# Mutating a nanobody against an SCP domain-containing protein

The target was an SCP domain-containing protein from Bacteroidota.

Target sequence: MAYLLTININCICQSKQEVYDQINKARINQDVDPLPIDRKLEKSAQSWAFFMPYRGVHNTNFRRRFKRGGAECIAWGDSPVDGWMKSKQHKAIIMGQSVKAMGAGYWRGKWVLRTFTK

Starting nanobody, numbered sequentially along the chain: QVQLVESGGGLVQAGGSLRLSCAASGATDGIRVYTWFRQAPGKEREFVAAVYPRTGVTTYLPSVKGRFTISRDNAKNTVYLQMSSLKPEDTAVYYCGGRDRSYGSSSGNITYWGQGTQVTVSS

Folding the sequences together gives this model.
């Protein structure tokens, strides 16, 4: 599933803030409350983005440590939110009405998004 | 069931500041989002700012971002709009709105409206 070598200069410039803005725009467009960024959740997502193998593995340990009803989405490449919104399971996580906060991490083409409900 | 009462409008010179208040009373626990709108003479009503009580997130009309700040005092059940660097084009009647859980994808379903408060910015 690996694949893309290089393609789009725009992905080099994309930031975590742009991912957060995309998520909150999608939520507002569907009449769901936008989310604040939780800095501890962001740090946890960043750590997993760094350590996660490129084949992709969910790390459920953060749910145990934080005990706040967490969920995790993983993606590669330039447009993680577009990809997540095409998947029923990821879209349900991102659009959940009970979600209270989010945090994202990025490392060399790997994206991790984490959310809390509590 | 829910009443919203605006106050704090007035006449101010360009570059000046005002703080609008929106006091909410009644069954306010169901209000999902508080919103400020404005309407200038001869123009359609325009979104200005919103605050979501559950998450604390705020949103703004691009032309007022950085000049206006919406906030909410939970204890007083009051929403504020702090306006600074005011311009003549900010002249309008400002309305406080509240929306309960009913939907309307364009965010147009304001359930409760205040009476409005006039803001006039002179050059």
């Amino acid at each position: 599933m690996a694949y893309l070598l290089t393609i789009n200069i725009n992905c080099i410039c994309q930031s975590k803030q742009e991912v957060y803005d995309q998520i909150n725009k999608a939520r507002i467009n569907q009449d769901v409350d936008p989310l604040p960024i939780d800095r501890k959740l962001e740090k946890s997502a960043q750590s997993w983005a760094f350590f996660m193998p490129y084949r992709g593995v969910h790390n459920t340990n953060f749910r145990r440590r934080f005990k706040r009803g967490g969920a995790e989405c993983i993606a590669w490449g330039d447009s993680p939110v577009d990809g997540w919104m095409k998947s029923k399971q990821h879209k349900a996580i991102i659009m959940g009405q009970s979600v209270k906060a989010m945090g994202a991490g990025y490392w060399r083409g790997k994206w991790v998004l984490r959310t809390f409900t509590k | 069931q829910v009443q919203l009462v605006e106050s704090g409008g007035g006449l101010v010179q360009a570059g000046g500041s005002l703080r609008l208040s929106c006091a909410a009373s009644g069954a306010t626990d169901g209000i999902r989002v508080y919103t400020w709108f404005r309407q200038a003479p001869g123009k359609e009503r325009e979104f200005v700012a919103a605050v979501y009580p559950r998450t604390g997130v705020t949103t703004y009309l691009p032309s007022v971002k950085g000049r206006f700040t919406i906030s909410r005092d939970n204890a007083k059940n009051t929403v504020y709009l702090q306006m600074s660097s005011l311009k003549p084009e900010d002249t309008a009647v400002y309305y406080c709105g509240g929306r309960d859980r009913s939907y309307g994808s364009s965010s147009g379903n304001i359930t409760y409206w205040g009476q409005g408060t006039q803001v006039t910015v002179s050059s």

All structures and binding changes here were predicted by a computational model, and none was measured.

## Trial 1: S107E

S107E put an acidic side chain in place of Ser107 in the binder's CDR3. The starting design had no reliable pose, so the serine had no known partner. With the mutation applied, predicted binding to the target was reduced. The variant could not be placed reliably either, leaving no contacts to explain the drop. The starting design remained the running best.

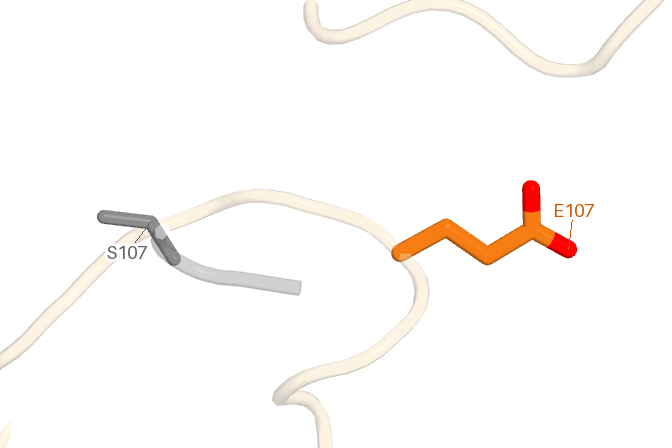
S107E, with the old side chain in gray and the new one in orange; target residues, blue in these close-ups, are too distant to appear here. Dashes in these pictures mark polar contacts in a single prediction; the text follows the consensus of the predictions, so the two can differ.

## Trial 2: R54Y+R99Q+S105Y

This trial replaced the binder's Arg54 in CDR2 and Arg99 and Ser105 in CDR3, none of which had an established contact. After these mutations, the binder showed a loss in predicted affinity relative to the running best. Its pose was still uncertain. Giving up two positive charges may have mattered, but no single mutation could be blamed, and all were dropped.

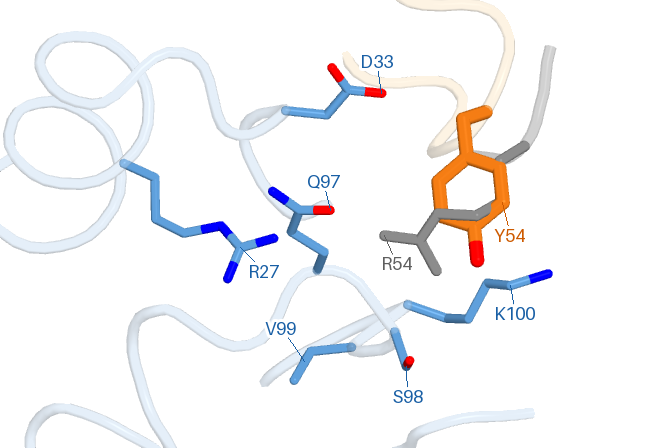
R54Y with the target's Arg27, Asp33 and Gln97 to Lys100.

## Trial 3: Y103R

Y103R exchanged an aromatic ring in the binder's CDR3, still without a known partner, for a long, positively charged side chain. It was predicted to be favorable for binding and became the running best.

The nanobody now had a credible pose on a target loop running from Asp31 to Pro36. The new Arg103 only grazed the target's Asp31. Positive charge near an acidic loop may have helped, as may removing the bulky ring, but so light a contact did not settle the question.

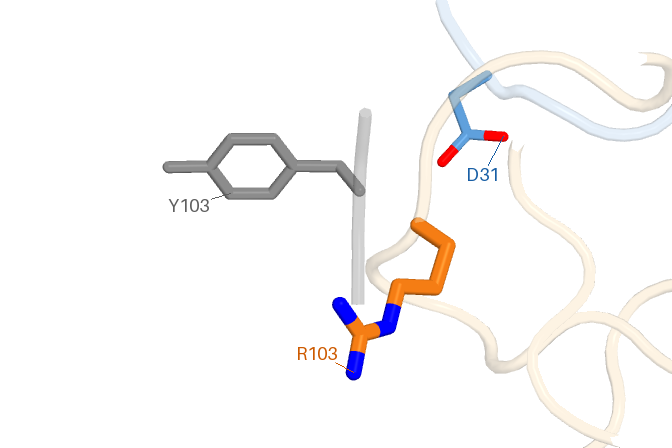
Y103R beside the target's Asp31.

## Trial 4: R32N+T55Y

The binder's Arg32, in CDR1, formed salt bridges with the target's Asp31 and Asp33, lay against Asp31 and hydrogen-bonded to its backbone. Thr55, in CDR2, hydrogen-bonded to the backbone of the target's Pro34 and rested on Pro36. Upon R32N+T55Y, the modelled complex formed far less readily.

The pose became unreliable, and the pair was discarded. Asparagine is short and neutral, so it cannot form arginine's salt bridges, while tyrosine holds its hydroxyl much farther out than threonine does. Either could have undone the interface.

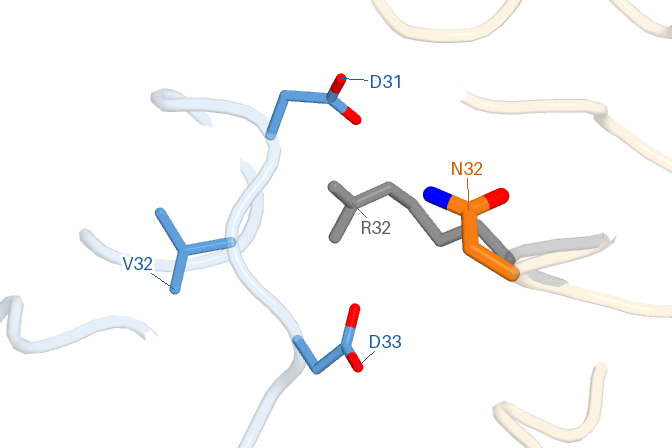
R32N with the target's Asp31, Val32 and Asp33.

## Trial 5: V57E+S102H+R103G

The binder's Val57, in CDR2, sat against the target's Pro34, Leu35 and Pro36. In CDR3, Ser102 had no consistent partner and Arg103 brushed the target's Asp31. With V57E+S102H+R103G, the predicted complex seemed much more loosely bound.

No dependable pose remained. Glutamate was a plausible culprit, since it put a charge against a nonpolar stretch, but glycine could also have loosened CDR3, and the histidine's effect was unknown. None was kept.

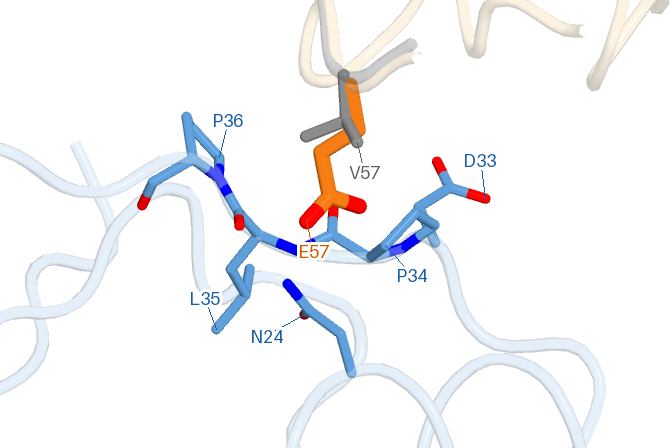
V57E with the target's Asn24 and Asp33 to Pro36.

## Trial 6: S102L

S102L gave the binder's unengaged Ser102 a larger, hydrophobic side chain. With it applied, computed binding was enhanced, and the variant became the running best.

Leu102 nestled against the target's Asp31, Val32 and Asp33, and its backbone hydrogen-bonded to Asp31. The pose shifted, bringing the binder's Arg54 against the target's Asp33 and Thr55 against Pro34, while the binder's Tyr52 left Asp33. Arg54 also gave up a hydrogen bond to the backbone of the target's Gln97 and moved away from the like charge of the target's Arg27. Leucine probably covered loop surface that serine could not reach, and easing that repulsion may have added to the gain.

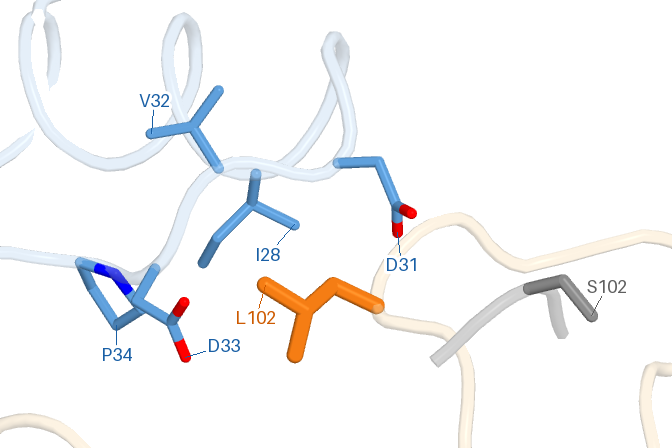
S102L with the target's Ile28 and Asp31 to Pro34.

## Trial 7: R101L

R101L placed another leucine in the binder's CDR3, replacing an arginine that made only glancing contact with the target's Asp31. After this mutation, the binder showed a large loss in predicted affinity relative to the running best.

Leu101 did lie against Asp31, but the pose moved. The binder's Arg32 lost its salt bridge and backbone hydrogen bond to that residue, and Arg54 came off the target's Asp33. The binder's Arg99 paired with Asp31 and Tyr52 returned to Asp33, evidently without making up the difference. Arg101 probably supplied useful charge or supported the pose despite its light contact, and it was retained.

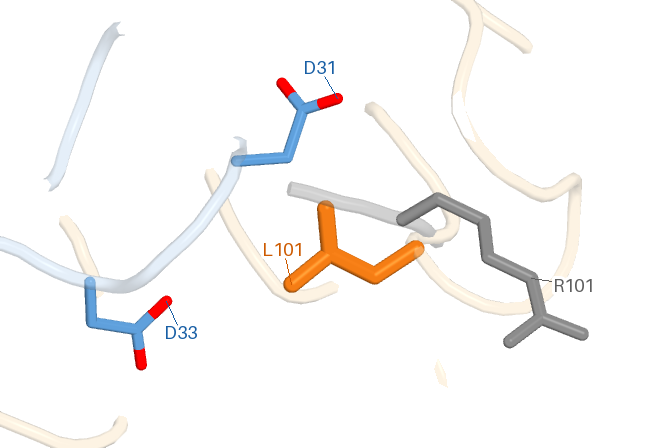
R101L with the target's Asp31 and Asp33.

## Trial 8: R32D

R32D reversed the charge of the binder's Arg32, which bridged the target's Asp31 and Asp33 and hydrogen-bonded to the Asp31 backbone. It was predicted to be strongly unfavorable for binding.

The model could no longer place the nanobody with confidence. An aspartate facing two other aspartates would turn attraction into repulsion, the likeliest explanation. The running best was unchanged.

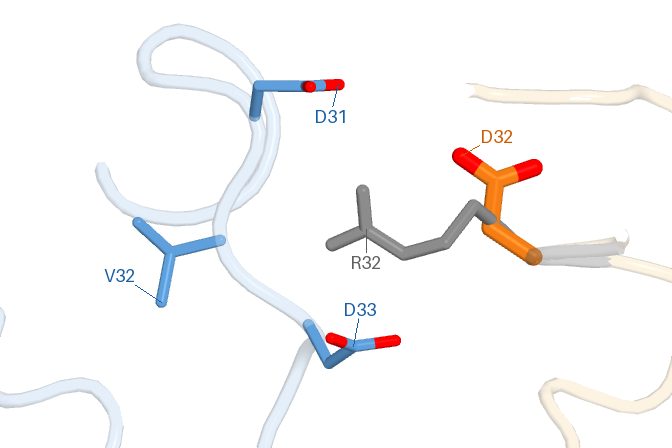
R32D with the target's Asp31, Val32 and Asp33.

## Trial 9: R32N+R101Y

This pair replaced both the binder's Arg32, with its bonds to the target's Asp31 and Asp33, and Arg101, at the edge of Asp31. Upon R32N+R101Y, the complex was predicted to form much less readily.

There was again no trustworthy pose. Both replacements can form hydrogen bonds, but neither offers the acidic loop a positive charge. That fit the earlier losses at these positions, although their shares could not be separated here. Both arginines stayed.

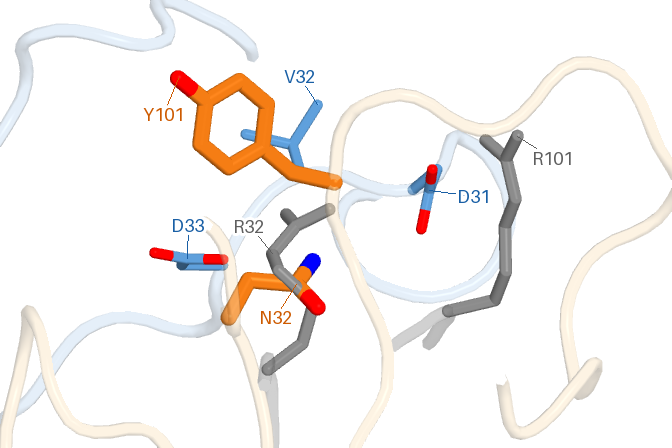
R32N+R101Y with the target's Asp31, Val32 and Asp33.

## Trial 10: R54N+L102K

The binder's Arg54 leaned on the target's Asp33, while Leu102 covered Asp31 to Asp33 and made a backbone hydrogen bond to Asp31. With R54N+L102K, the modelled complex seemed far more loosely bound, and the pair was set aside.

Neither new residue held a lasting contact. In the shifted pose, the binder's Thr55 lost its hold on the target's Pro34 and moved to Pro36, and Val57 left the target's Leu35. The binder's Arg32 and Tyr52 settled against Asp33. Lysine found no partner despite the nearby aspartates, suggesting that charge alone was not enough, though losing Arg54 may have mattered as much.

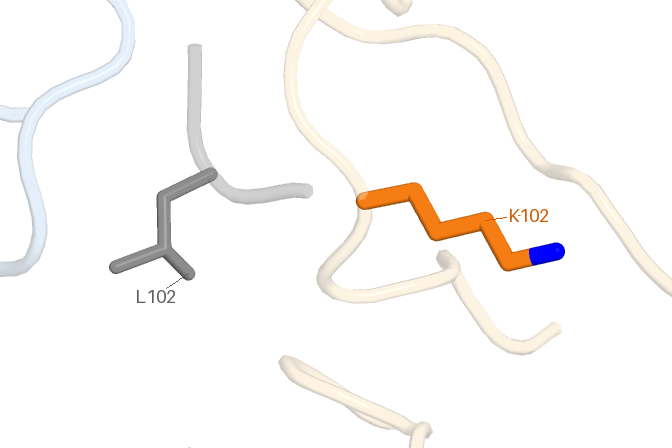
L102K, with no target residue near enough to be drawn.

## Trial 11: R32Y

R32Y put a long but neutral side chain in place of the binder's Arg32, the salt-bridge partner of the target's Asp31 and Asp33. With it applied, predicted binding was reduced, and arginine was kept.

Tyr32 lay against Asp31 and hydrogen-bonded to it, but the salt bridges were gone. As the pose shifted, the binder's Leu102 lost contact with the target's Asp31 and Val32. The binder's Tyr52 returned to Asp33, and Arg54 went back to the target's Gln97 backbone, near the repelling Arg27. Tyrosine's reach and hydroxyl probably replaced part of arginine's role, which would explain a milder loss than with aspartate.

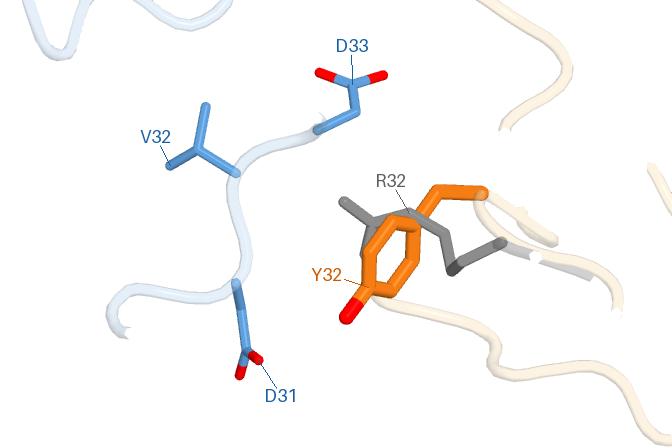
R32Y with the target's Asp31, Val32 and Asp33.

## Trial 12: N109D+I110V

The binder's Asn109 and Ile110, late in CDR3, had no persistent contact with the target. After N109D+I110V, the binder showed a gain in predicted affinity over the running best, and both mutations were carried forward.

Neither new residue engaged the target, and the binder's Leu102 even lost its backbone hydrogen bond to the target's Asp31. The contacts did not explain the gain, though an indirect effect on the shape of CDR3 was possible.

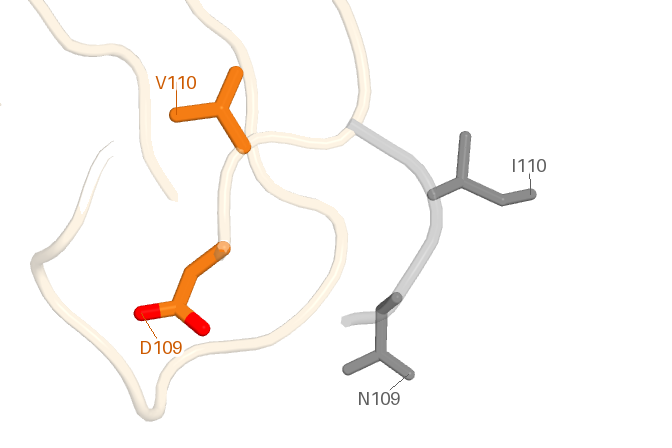
N109D+I110V, with no target residue close enough to show.

## Trial 13: R32N+Y52L

This trial paired asparagine at the binder's Arg32, still bonded to the target's Asp31 and Asp33, with leucine at Tyr52, a CDR2 residue resting on the target's Pro34. R32N+Y52L was computed to be highly unfavorable for binding.

The pose became uncertain, as in every variant carrying Asn32, so the missing salt bridges were the leading suspect. Aromatic rings also sit well against proline, but Y52L was never tested alone. Neither mutation was adopted.

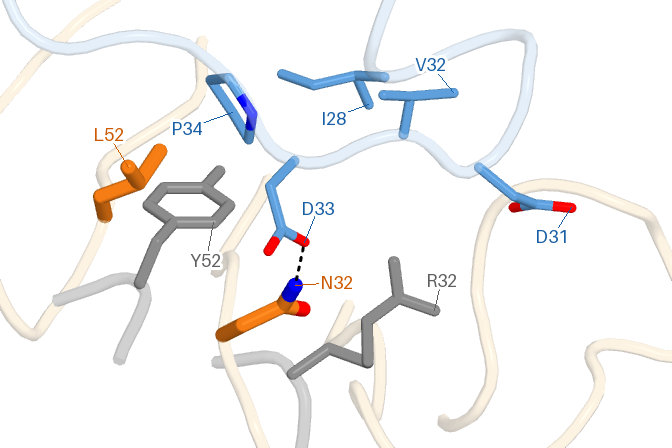
R32N+Y52L with the target's Ile28 and Asp31 to Pro34.

## Trial 14: L102N

L102N swapped the binder's Leu102, lying across the target's Asp31, Val32 and Asp33, for a polar residue of similar size. Upon this mutation, the predicted complex formed far less readily.

Asn102 touched Asp31, made a backbone hydrogen bond to it and also hydrogen-bonded to Asp33, but it no longer touched Val32. The binder's Thr55 shifted its packing from the target's Pro34 to Pro36. Nonpolar coverage was apparently worth more here than added hydrogen bonds, perhaps because polar groups must shed water to form them. Leucine stayed.

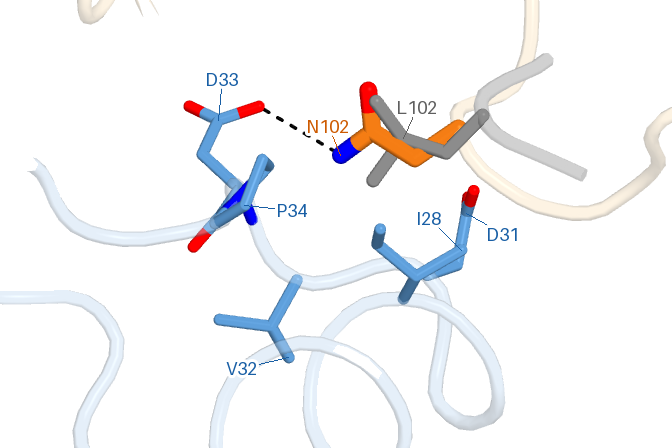
L102N with the target's Ile28 and Asp31 to Pro34.

## Trial 15: D100K+R103S+G104S

In the binder's CDR3, Asp100 and Gly104 had no regular partners, while Arg103 by now lay against the target's helical Ile28 and Asn29. With D100K+R103S+G104S, the modelled complex seemed more tightly bound, and all three mutations were kept.

Ser103 rested on the target's Asp31, while Lys100 and Ser104 made no steady contact. The binder's Arg101 gained a salt bridge with Asp31, and both Tyr52 and Leu102 reached the target's Ile28, with Leu102 leaving Val32. A smaller residue at 103 may have made room, lysine may have suited the acidic loop, and replacing glycine may have stiffened CDR3. No mutation could be credited alone.

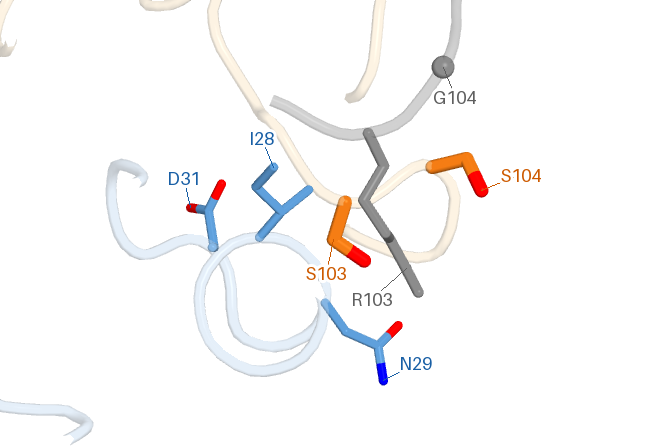
R103S+G104S with the target's Ile28, Asn29 and Asp31.

## What this target wants from a binder

The design from trial 15 was the best overall. It differed from the start by D100K+S102L+Y103S+G104S+N109D+I110V, had a confidently modelled interface and was predicted to bind far better.

Final sequence: QVQLVESGGGLVQAGGSLRLSCAASGATDGIRVYTWFRQAPGKEREFVAAVYPRTGVTTYLPSVKGRFTISRDNAKNTVYLQMSSLKPEDTAVYYCGGRKRLSSSSSGDVTYWGQGTQVTVSS

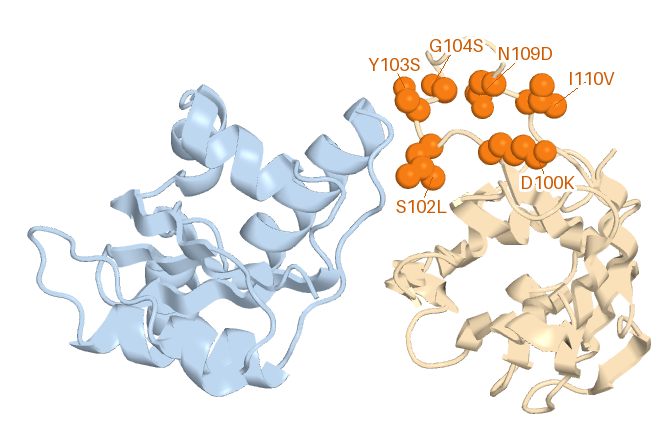
The final complex, with the target in pale blue, the binder in pale orange and side chains that differ from the start as orange spheres.

The predictions favored arginines around the target's Asp31 and Asp33. In the final model, the binder's Arg32 formed salt bridges with both, Arg101 with Asp31 and Arg54 with Asp33. The evidence was firmest for Arg32 and Arg101, since Arg54 was never changed alone.

They also favored nonpolar coverage beside those charges. The binder's Leu102 lay on the target's Ile28, Asp31 and Asp33, with a backbone hydrogen bond to Asp31. In CDR2, Tyr52 touched the target's Ile28 and Pro34, Val57 covered Pro34 to Pro36, and Thr55 rested on both prolines while hydrogen-bonding to the Pro34 backbone. These CDR2 residues were only mutated in combinations, so keeping an aromatic ring, a small hydrophobic side chain and a short hydroxyl there was a more tentative preference. The binder's position 103 did not require a charge, as serine served in the best design.

The predictions argued against an acidic or neutral residue at the binder's position 32, against replacing Arg101 with leucine, and against a polar residue in place of Leu102, even one that added hydrogen bonds.